# A nanobody against a helical surface of mixed chemistry

How can a nanobody cover a surface where acidic and basic side chains lie beside hydrophobic patches? Covering a charge costs it some of its water, and covering a patch pays only if the shapes match. A largely helical site on a transcriptional regulator from Salinivibrio posed both problems at once.

The target sequence: MNNSLNADEMRAELAADAFVAYVRLLSLHSSDKAQAIKEIAGCTGKSEVTVRGWQKRGVQGRDNAVVMCQFAQLRGFYFGIHMLMPTEKVVARYIDIERARLGYAA

The starting nanobody: QVQLQESGGGLVQAGGSLRLSCAASGSISSIIETGWYRQAPGKEREFVAAIILGGFTVYADSVKGRFTISRDNAKNTVYLQMNSLKPEDTAVYYCAVVVRRKTTKEYWGQGTQVTVSS

Folding the sequences together gives this model.
């Protein structure tokens, strides 16, 4: 078991998973996940290839995150910028919550 | 690989409350999101509420302020507290989890009926 990820790797993992959650929630208001990707590309002005890459790295650029949060609100759900672009506080909260859920000692 | 069991549905009068439960078992270590969805007859399934990584909660506008999602990590159980219920909340409620390892997979419960009478 490897639990020595550095803060940047943990932040990237959280950002990627938040983006995946965003796409999944948006796809319930679109025909499917492929269409959700097209809508994100449309609202951010980025290519679909770039947007698909965010599934591994999280959304890149604060201005893209802001537009995505505004788009989510238009589509009836909330995403905060700090969810899409996690801070150190968010990383610490993830460690506390997920390690407790997996049964690791506190 | 993940099994989900919903409970807590039933018949309730408008203005009443219900608490739904979703117990997860199996390979739960890779769960990145747990949420509630609903489907009324003749309508498409819609998002209700979710807990995502980092512990943040997300709600549909139609339930915000009335419904609360929470998690009990010791029991691997997620709850949906539904207050101020309306007839338009009538639906089958589904628990779903998103698991991410190499690829992303979704697991769904069988659903529990919520009926709100006027």
């Amino acid at each position: 078991m490897n639990n020595s990820l550095n803060a940047d790797e943990m932040r990237a993992e959280l950002a990627a998973d938040a983006f995946v959650a965003y796409v999944r929630l948006l796809s319930l208001h679109s025909s499917d996940k492929a269409q959700a990707i097209k809508e994100i590309a449309g609202c951010t002005g980025k290519s679909e290839v770039t947007v698909r890459g965010w599934q591994k790295r999280g959304v890149q650029g604060r201005d893209n995150a802001v537009v995505m949060c505004q788009f989510a609100q238009l589509r009836g759900f909330y995403f905060g910028i700090h969810m899409l672009m996690p801070t150190e506080k968010v990383v610490a909260r993830y460690i506390d919550i997920e390690r407790a859920r997996l049964g690791y000692a506190a | 690989q993940v099994q989900l069991q919903e409970s807590g549905g039933g018949l309730v009068q408008a203005g009443g409350s219900l608490r739904l439960s979703c117990a997860a078992s199996g390979s739960i270590s890779s769960i990145i999101e747990t949420g509630w969805y609903r489907q009324a007859p003749g309508k498409e399934r819609e998002f209700v509420a979710a807990i995502i990584l980092g512990g943040f909660t997300v709600y549909a506008d139609s339930v915000k302020g009335r419904f609360t999602i929470s998690r009990d990590n010791a029991k691997n159980t997620v709850y949906l507290q539904m207050n101020s219920l309306k007839p338009e909340d009538t639906a089958v409620y589904y628990c779903a989890v998103v698991v991410r390892r190499k690829t992303t997979k979704e697991y769904w419960g069988q659903g529990t009926q919520v009926t709100v009478s006027s």

Residues are numbered sequentially along each chain, without an antibody numbering scheme. All structures and changes in binding came from computation, not from experiment. Every substitution was made in the binder, and each design was compared with the parent, the best design up to that point.

## CDR1 and the CDR2 turn

The first design, E33N, was predicted to weaken binding. In CDR1, E33 had formed a salt bridge with target R24, which a neutral asparagine could not keep. The variant could not be placed reliably on the target, so that explanation remained tentative.

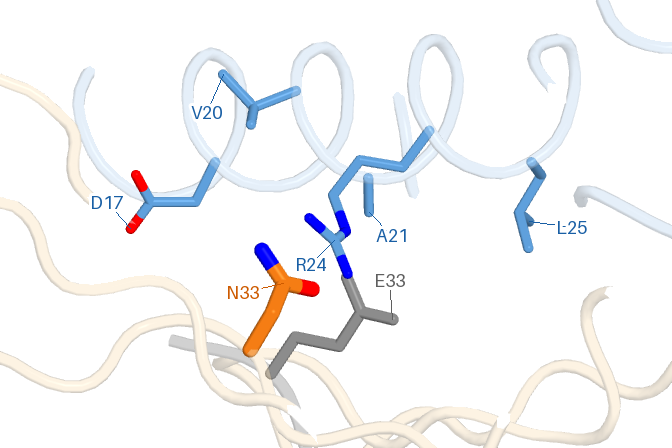
E33N near target A21, R24 and L25, with the old side chain gray, the new one orange and target residues blue. Each close-up shows one of several predicted models, with close polar atoms joined by dashes; some don't hold up in repeat predictions, and the text doesn't count them.

G55R, in CDR2, also gave a predicted loss. The glycine backbone had hydrogen-bonded to target R93. An arginine there might have been repelled by R93, although no dependable structure emerged to show it.

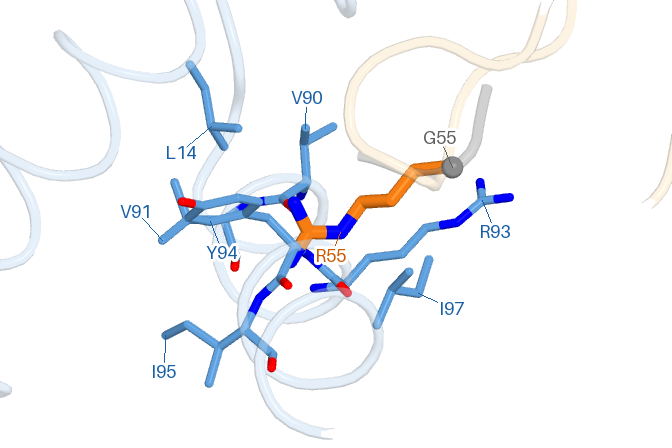
G55R laid onto the parent's pose, near target V90, R93 and Y94.

## CDR3 and the hydrophobic patches

With T104Y, predicted affinity rose. This CDR3 threonine had only grazed target V20, whereas tyrosine packed against V20 and D17 and hydrogen-bonded to D17. A ring tipped with a hydroxyl seemed well suited to a hydrophobic residue beside an acid. Binder R100 also gained a salt bridge to target E13, and this design became the parent.

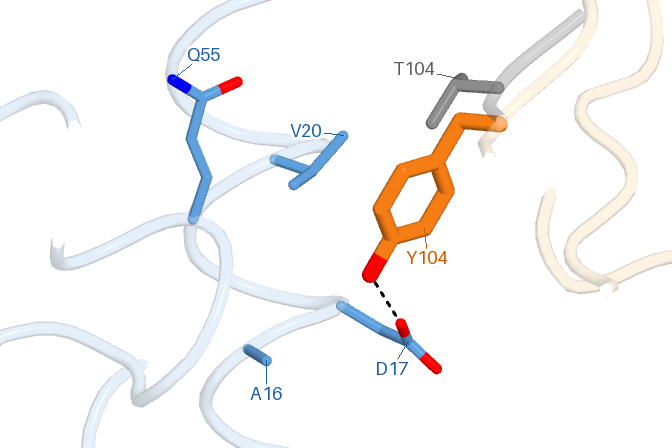
T104Y beside target D17 and V20.

The combination of L53W, V58M and E106D was predicted to weaken binding. In CDR2, W53 reached target A18, P86 and V90 but gave up leucine's contact with D17, while M58 traded target F77 for F79. In CDR3, the shorter D106 formed a salt bridge with target R24 in place of K33. No single substitution could be blamed.

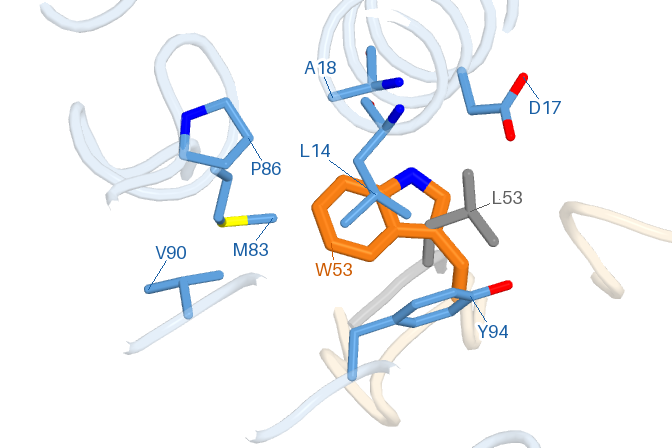
L53W among target L14, A18, P86, V90 and Y94.

## Opposite target R24

E33D brought a large predicted gain. Aspartate kept the salt bridge to target R24 and also packed against that residue, while binder I52 picked up target A21. The same charge on a shorter side chain may have let the two surfaces settle closer together. This became the new parent.

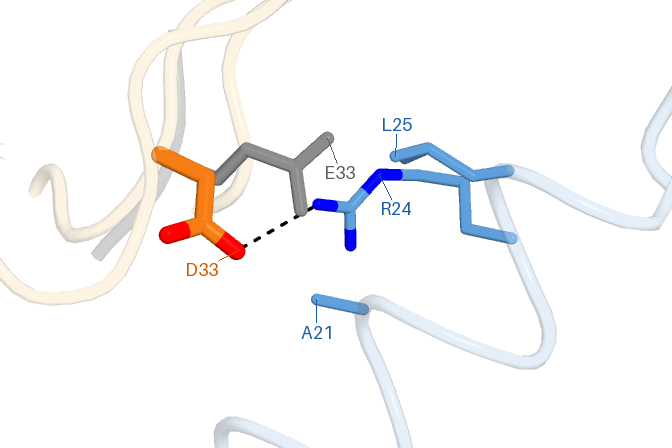
E33D with target A21, R24 and L25.

Predicted affinity then fell sharply with D33A. Alanine lost both the salt bridge and the packing on target R24, and only brushed A21. Evidently a small side chain alone was not enough, perhaps because a methyl group offered nothing polar to this charged neighborhood.

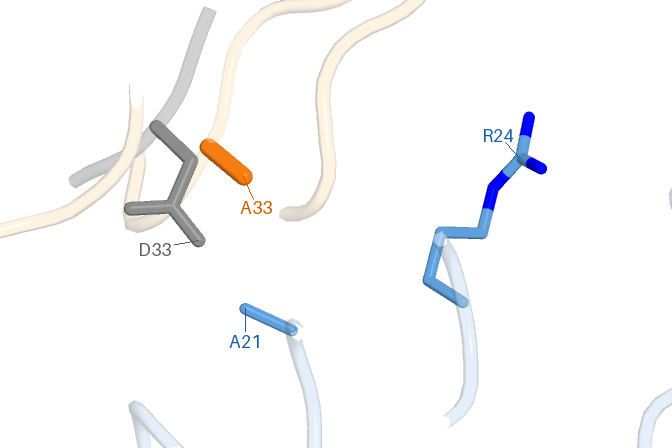
D33A near target A21 and R24.

## The aromatic patch and the acidic helix

L53W, F56Y and R100S together were predicted to weaken binding greatly. In the parent, L53 and F56 had covered hydrophobic residues including target L14, M83 and V90, and R100 had paired with target E13 and D17. The design disturbed both kinds of contact, but its pose was too uncertain to show which mattered.

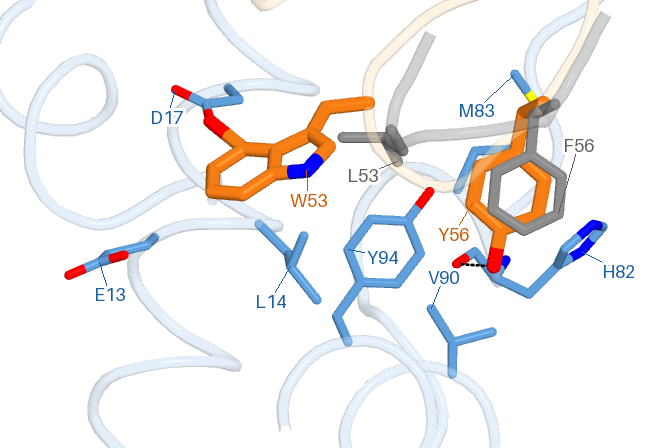
L53W and F56Y near target L14, H82, M83 and V90.

R100N alone produced a large predicted loss. The CDR3 arginine had packed against target E13 and D17 and formed salt bridges with both, whereas asparagine made no lasting contact. The binder's neighboring R101 took up a salt bridge to D17, but that apparently could not replace a side chain serving two acids.

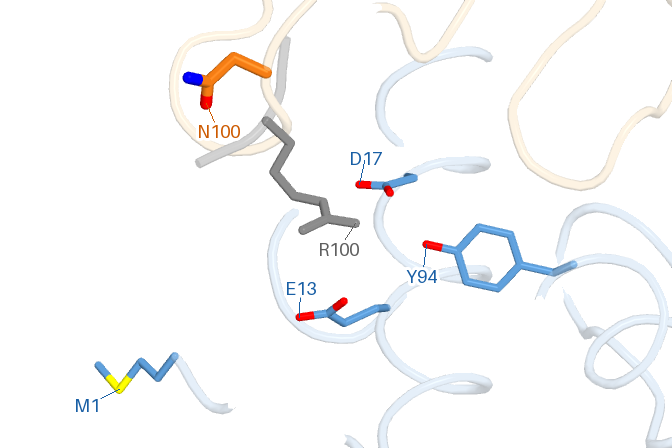
R100N near target E13 and D17.

F56W, too, was predicted to weaken binding substantially. Tryptophan still lay against target H82, M83 and V90, but lost phenylalanine's contact with R93, and binder L53 came away from M83. The larger ring may have fitted this patch less snugly and displaced its neighbor.

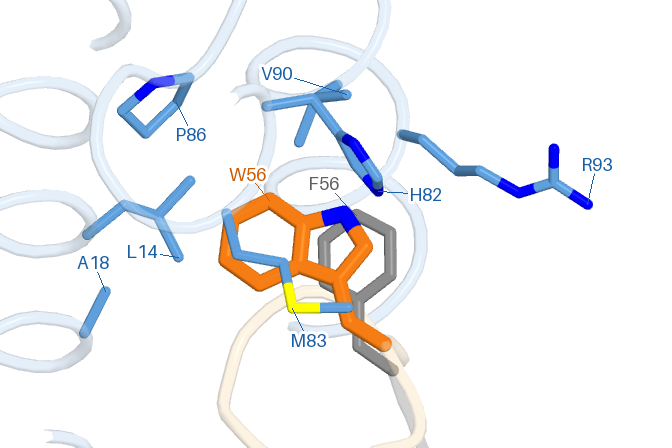
F56W against target H82, M83 and V90, with R93 nearby.

## The three loops and the helix around target R93

The next design combined D33S, G55Q and V98I, and was predicted to strengthen binding. Serine gave up the salt bridge to target R24 and only grazed A21. Where glycine had scarcely reached target R93, glutamine packed on R93 and V90 and hydrogen-bonded to the V90 backbone. In CDR3, isoleucine kept valine's contact with R24 and added target V20. The backbone of binder I31 also gained hydrogen bonds to target Y94 and E98.

All three substitutions passed into the new parent. Their contributions could not be separated, so serine might have been helpful or merely tolerated. The salt bridge at position 33, however, was dispensable in this combination.

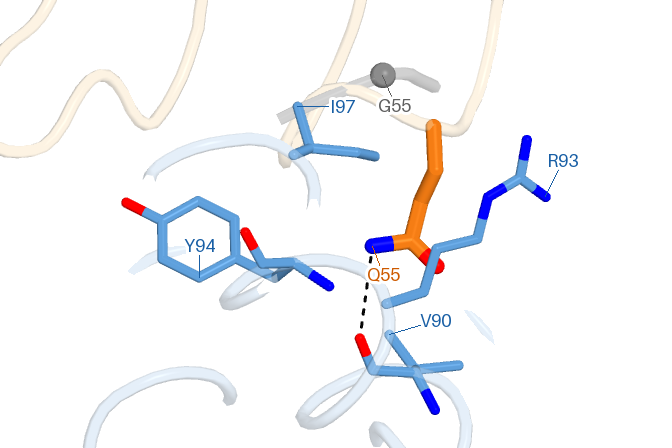
G55Q beside target V90, R93 and Y94.

A predicted loss followed from Q55I, V99P and T103G. Isoleucine packed on target R93 and Y94 but could not make glutamine's hydrogen bond to V90, and the I31 backbone bonds disappeared. Binder positions 99 and 103 had no persistent target contact before or after, though proline and glycine could have altered the shape of CDR3. Any of the three might have contributed.

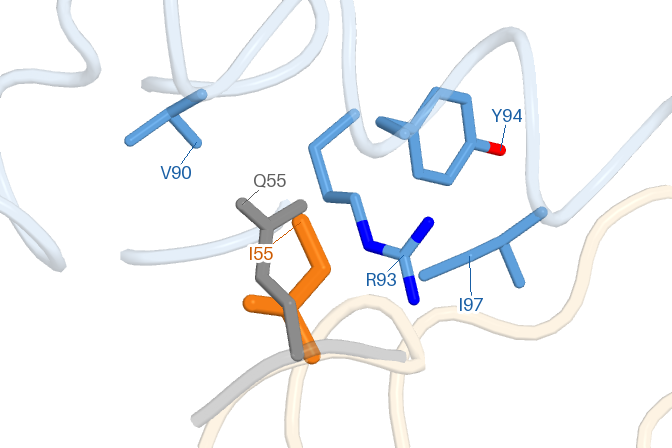
Q55I near target V90, R93 and Y94.

## CDR2 and its neighbors

F56Y sharply lowered predicted affinity. Tyrosine touched the same target residues as phenylalanine, H82, M83 and V90, so the local contacts did not explain the result. Farther away, binder I28 and I31 lost backbone hydrogen bonds to the target. Taken with F56W, this suggested a patch with little tolerance for extra bulk or polarity on the ring.

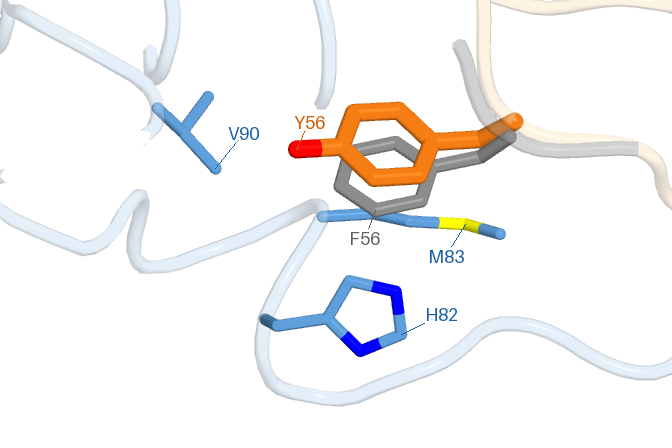
F56Y against target H82, M83 and V90.

L53T was predicted to weaken binding. Leucine had packed on target L14, while threonine touched L14, D17 and A18, yet binder I31 lost its bonds to target Y94 and E98 and its packing on R101. Touching more residues did not help, possibly because a short, polar side chain covered this hydrophobic spot less well.

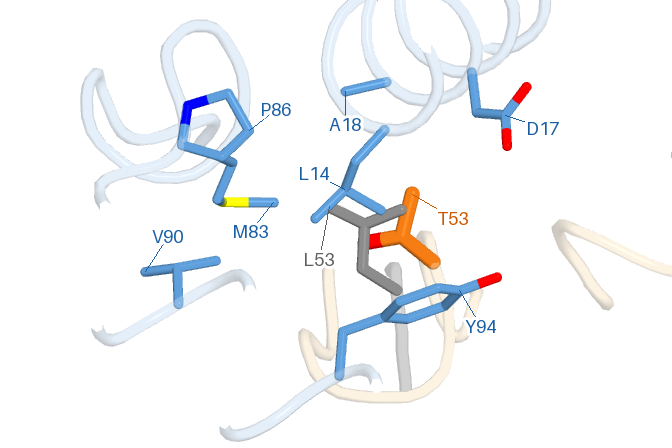
L53T near target L14, D17 and A18.

I28L, G54E and I98T together left predicted affinity about the same, and the parent was kept. In CDR1, leucine preserved the backbone hydrogen bond to target R101. Glycine 54 had hardly touched target I97, whereas glutamate packed on Y94 and I97 and formed a salt bridge with target R101, at the price of approaching the like-charged E98. Threonine 98 lost isoleucine's packing on target R24 and most of that on V20. Gains and losses may have cancelled.

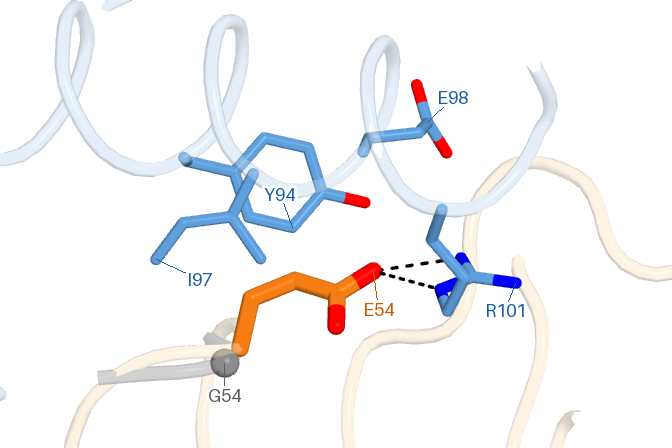
G54E among target Y94, I97, E98 and R101.

With Q55F, predicted affinity fell. Phenylalanine kept the packing on target V90 and R93 and added I97, but forfeited the hydrogen bond to the V90 backbone. Together with the arginine and isoleucine designs, this suggested that position 55 was best served by a neutral side chain able to donate a hydrogen bond.

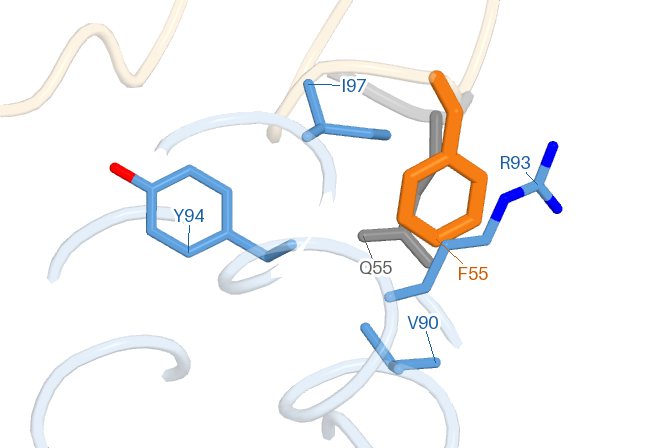
Q55F beside target V90, R93 and I97.

## CDR1 and the charged residues of the site

S33R gave a large predicted loss. Serine had sat in light contact with target A21, and arginine would have put a long, positive side chain close to target R24. Crowding and repulsion were both plausible, but the variant had no trustworthy pose in which to check them.

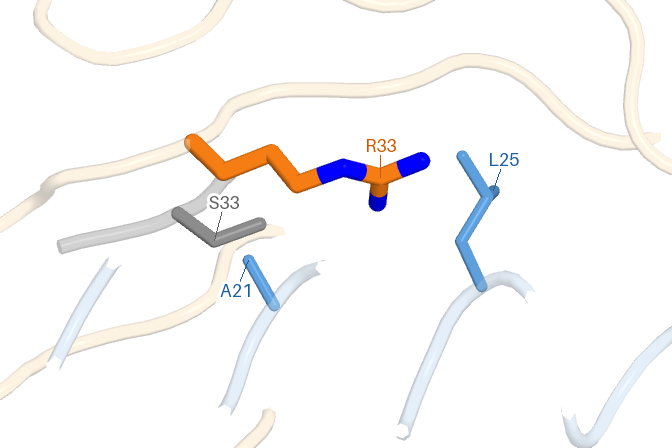
S33R near target A21 and L25.

S30D made essentially no difference to predicted binding and was not carried forward. Serine had skimmed target Y94, E98 and R101. Aspartate hydrogen-bonded to Y94 and the backbone of target M1, and through its own backbone to E98. It also brought its charge near E98, and binder S29 and I31 lost their backbone bonds, so the new interactions seemed only to replace old ones.

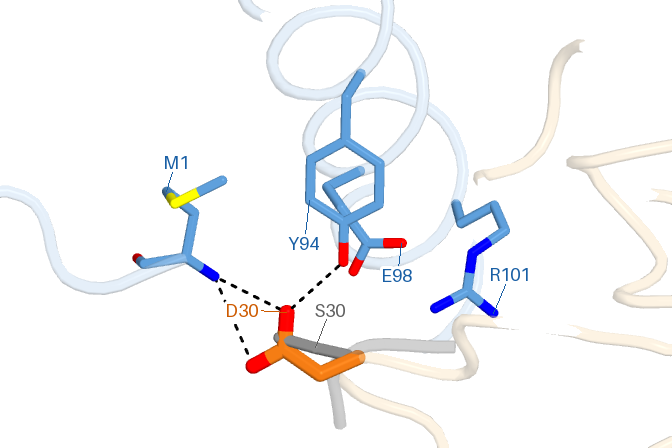
S30D among target M1, Y94, E98 and R101.

R100G, in CDR3, was predicted to weaken binding. Glycine surrendered the salt bridges and packing at target E13 and D17, retaining only a faint contact with D17. A new hydrogen bond from the backbone of binder R101 to D17 did not appear to compensate. As with asparagine, the likely cost was the missing positive charge between the two acids.

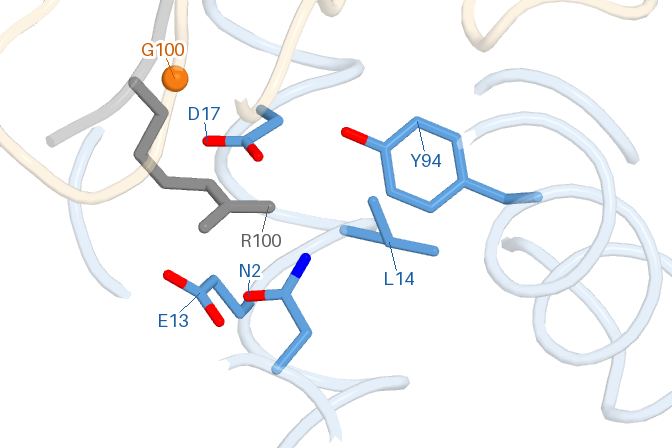
R100G near target E13 and D17.

I32W was predicted to weaken binding severely. This CDR1 isoleucine had packed against target D17 and V20, and tryptophan may have been too large to lie against that helix. The modelled placement was unreliable, leaving the cause in doubt.

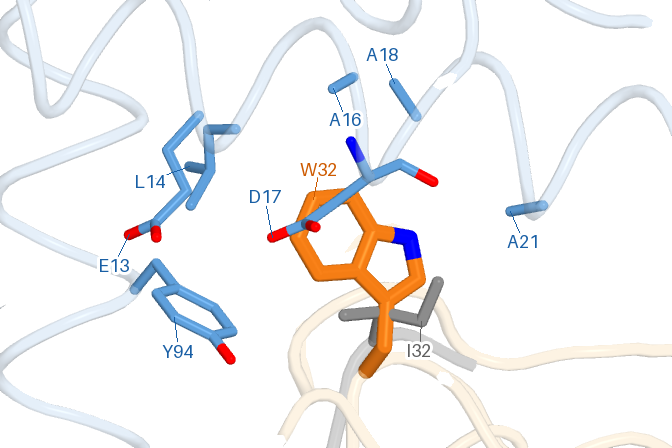
I32W laid onto the parent's pose, near target L14, D17 and A21.

## The whole interface

The best design overall was the one produced by D33S, G55Q and V98I. Relative to the start it carried E33S, G55Q, V98I and T104Y. Its predicted binding was far stronger, and its interface was modelled with confidence.

Its sequence: QVQLQESGGGLVQAGGSLRLSCAASGSISSIISTGWYRQAPGKEREFVAAIILGQFTVYADSVKGRFTISRDNAKNTVYLQMNSLKPEDTAVYYCAVIVRRKTYKEYWGQGTQVTVSS

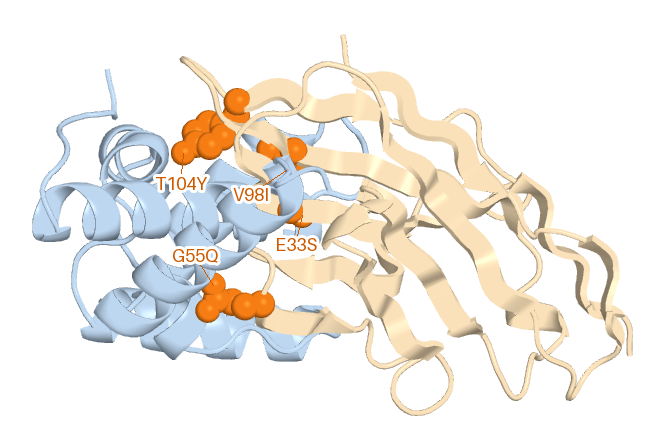
The final complex, with the target pale blue, the binder pale orange and side chains that differ from the start shown as orange spheres.

What did this target want from a binder? Along the helix bearing E13, D17 and V20, the predictions favored arginine at binder position 100 to pair with both acids, and tyrosine at 104 to combine packing with a hydrogen bond. Isoleucines at 32 and 98 covered V20, though the benefit of I98 was never isolated. Binder E106 paired with target R24 and K33. Nearby, position 33 did best with a short polar side chain, either aspartate or, in combination with other changes, serine.

In CDR2, the predictions favored leucine at 53 against target L14, phenylalanine at 56 against H82, M83 and V90, and glutamine at 55 to reach the V90 backbone. Binder F47, I52 and V58 covered the patch around target L25, F77 and F79, while the CDR1 backbone hydrogen-bonded to target Y94, E98 and R101.

The predictions argued against arginine at 33 or 55, alanine or asparagine at 33, purely hydrophobic side chains at 55, larger rings at 56, tryptophan at 32 and loss of the charge at 100. Acids added beside target E98 brought no net predicted gain, and new contacts often failed to pay when they came at the expense of existing backbone hydrogen bonds.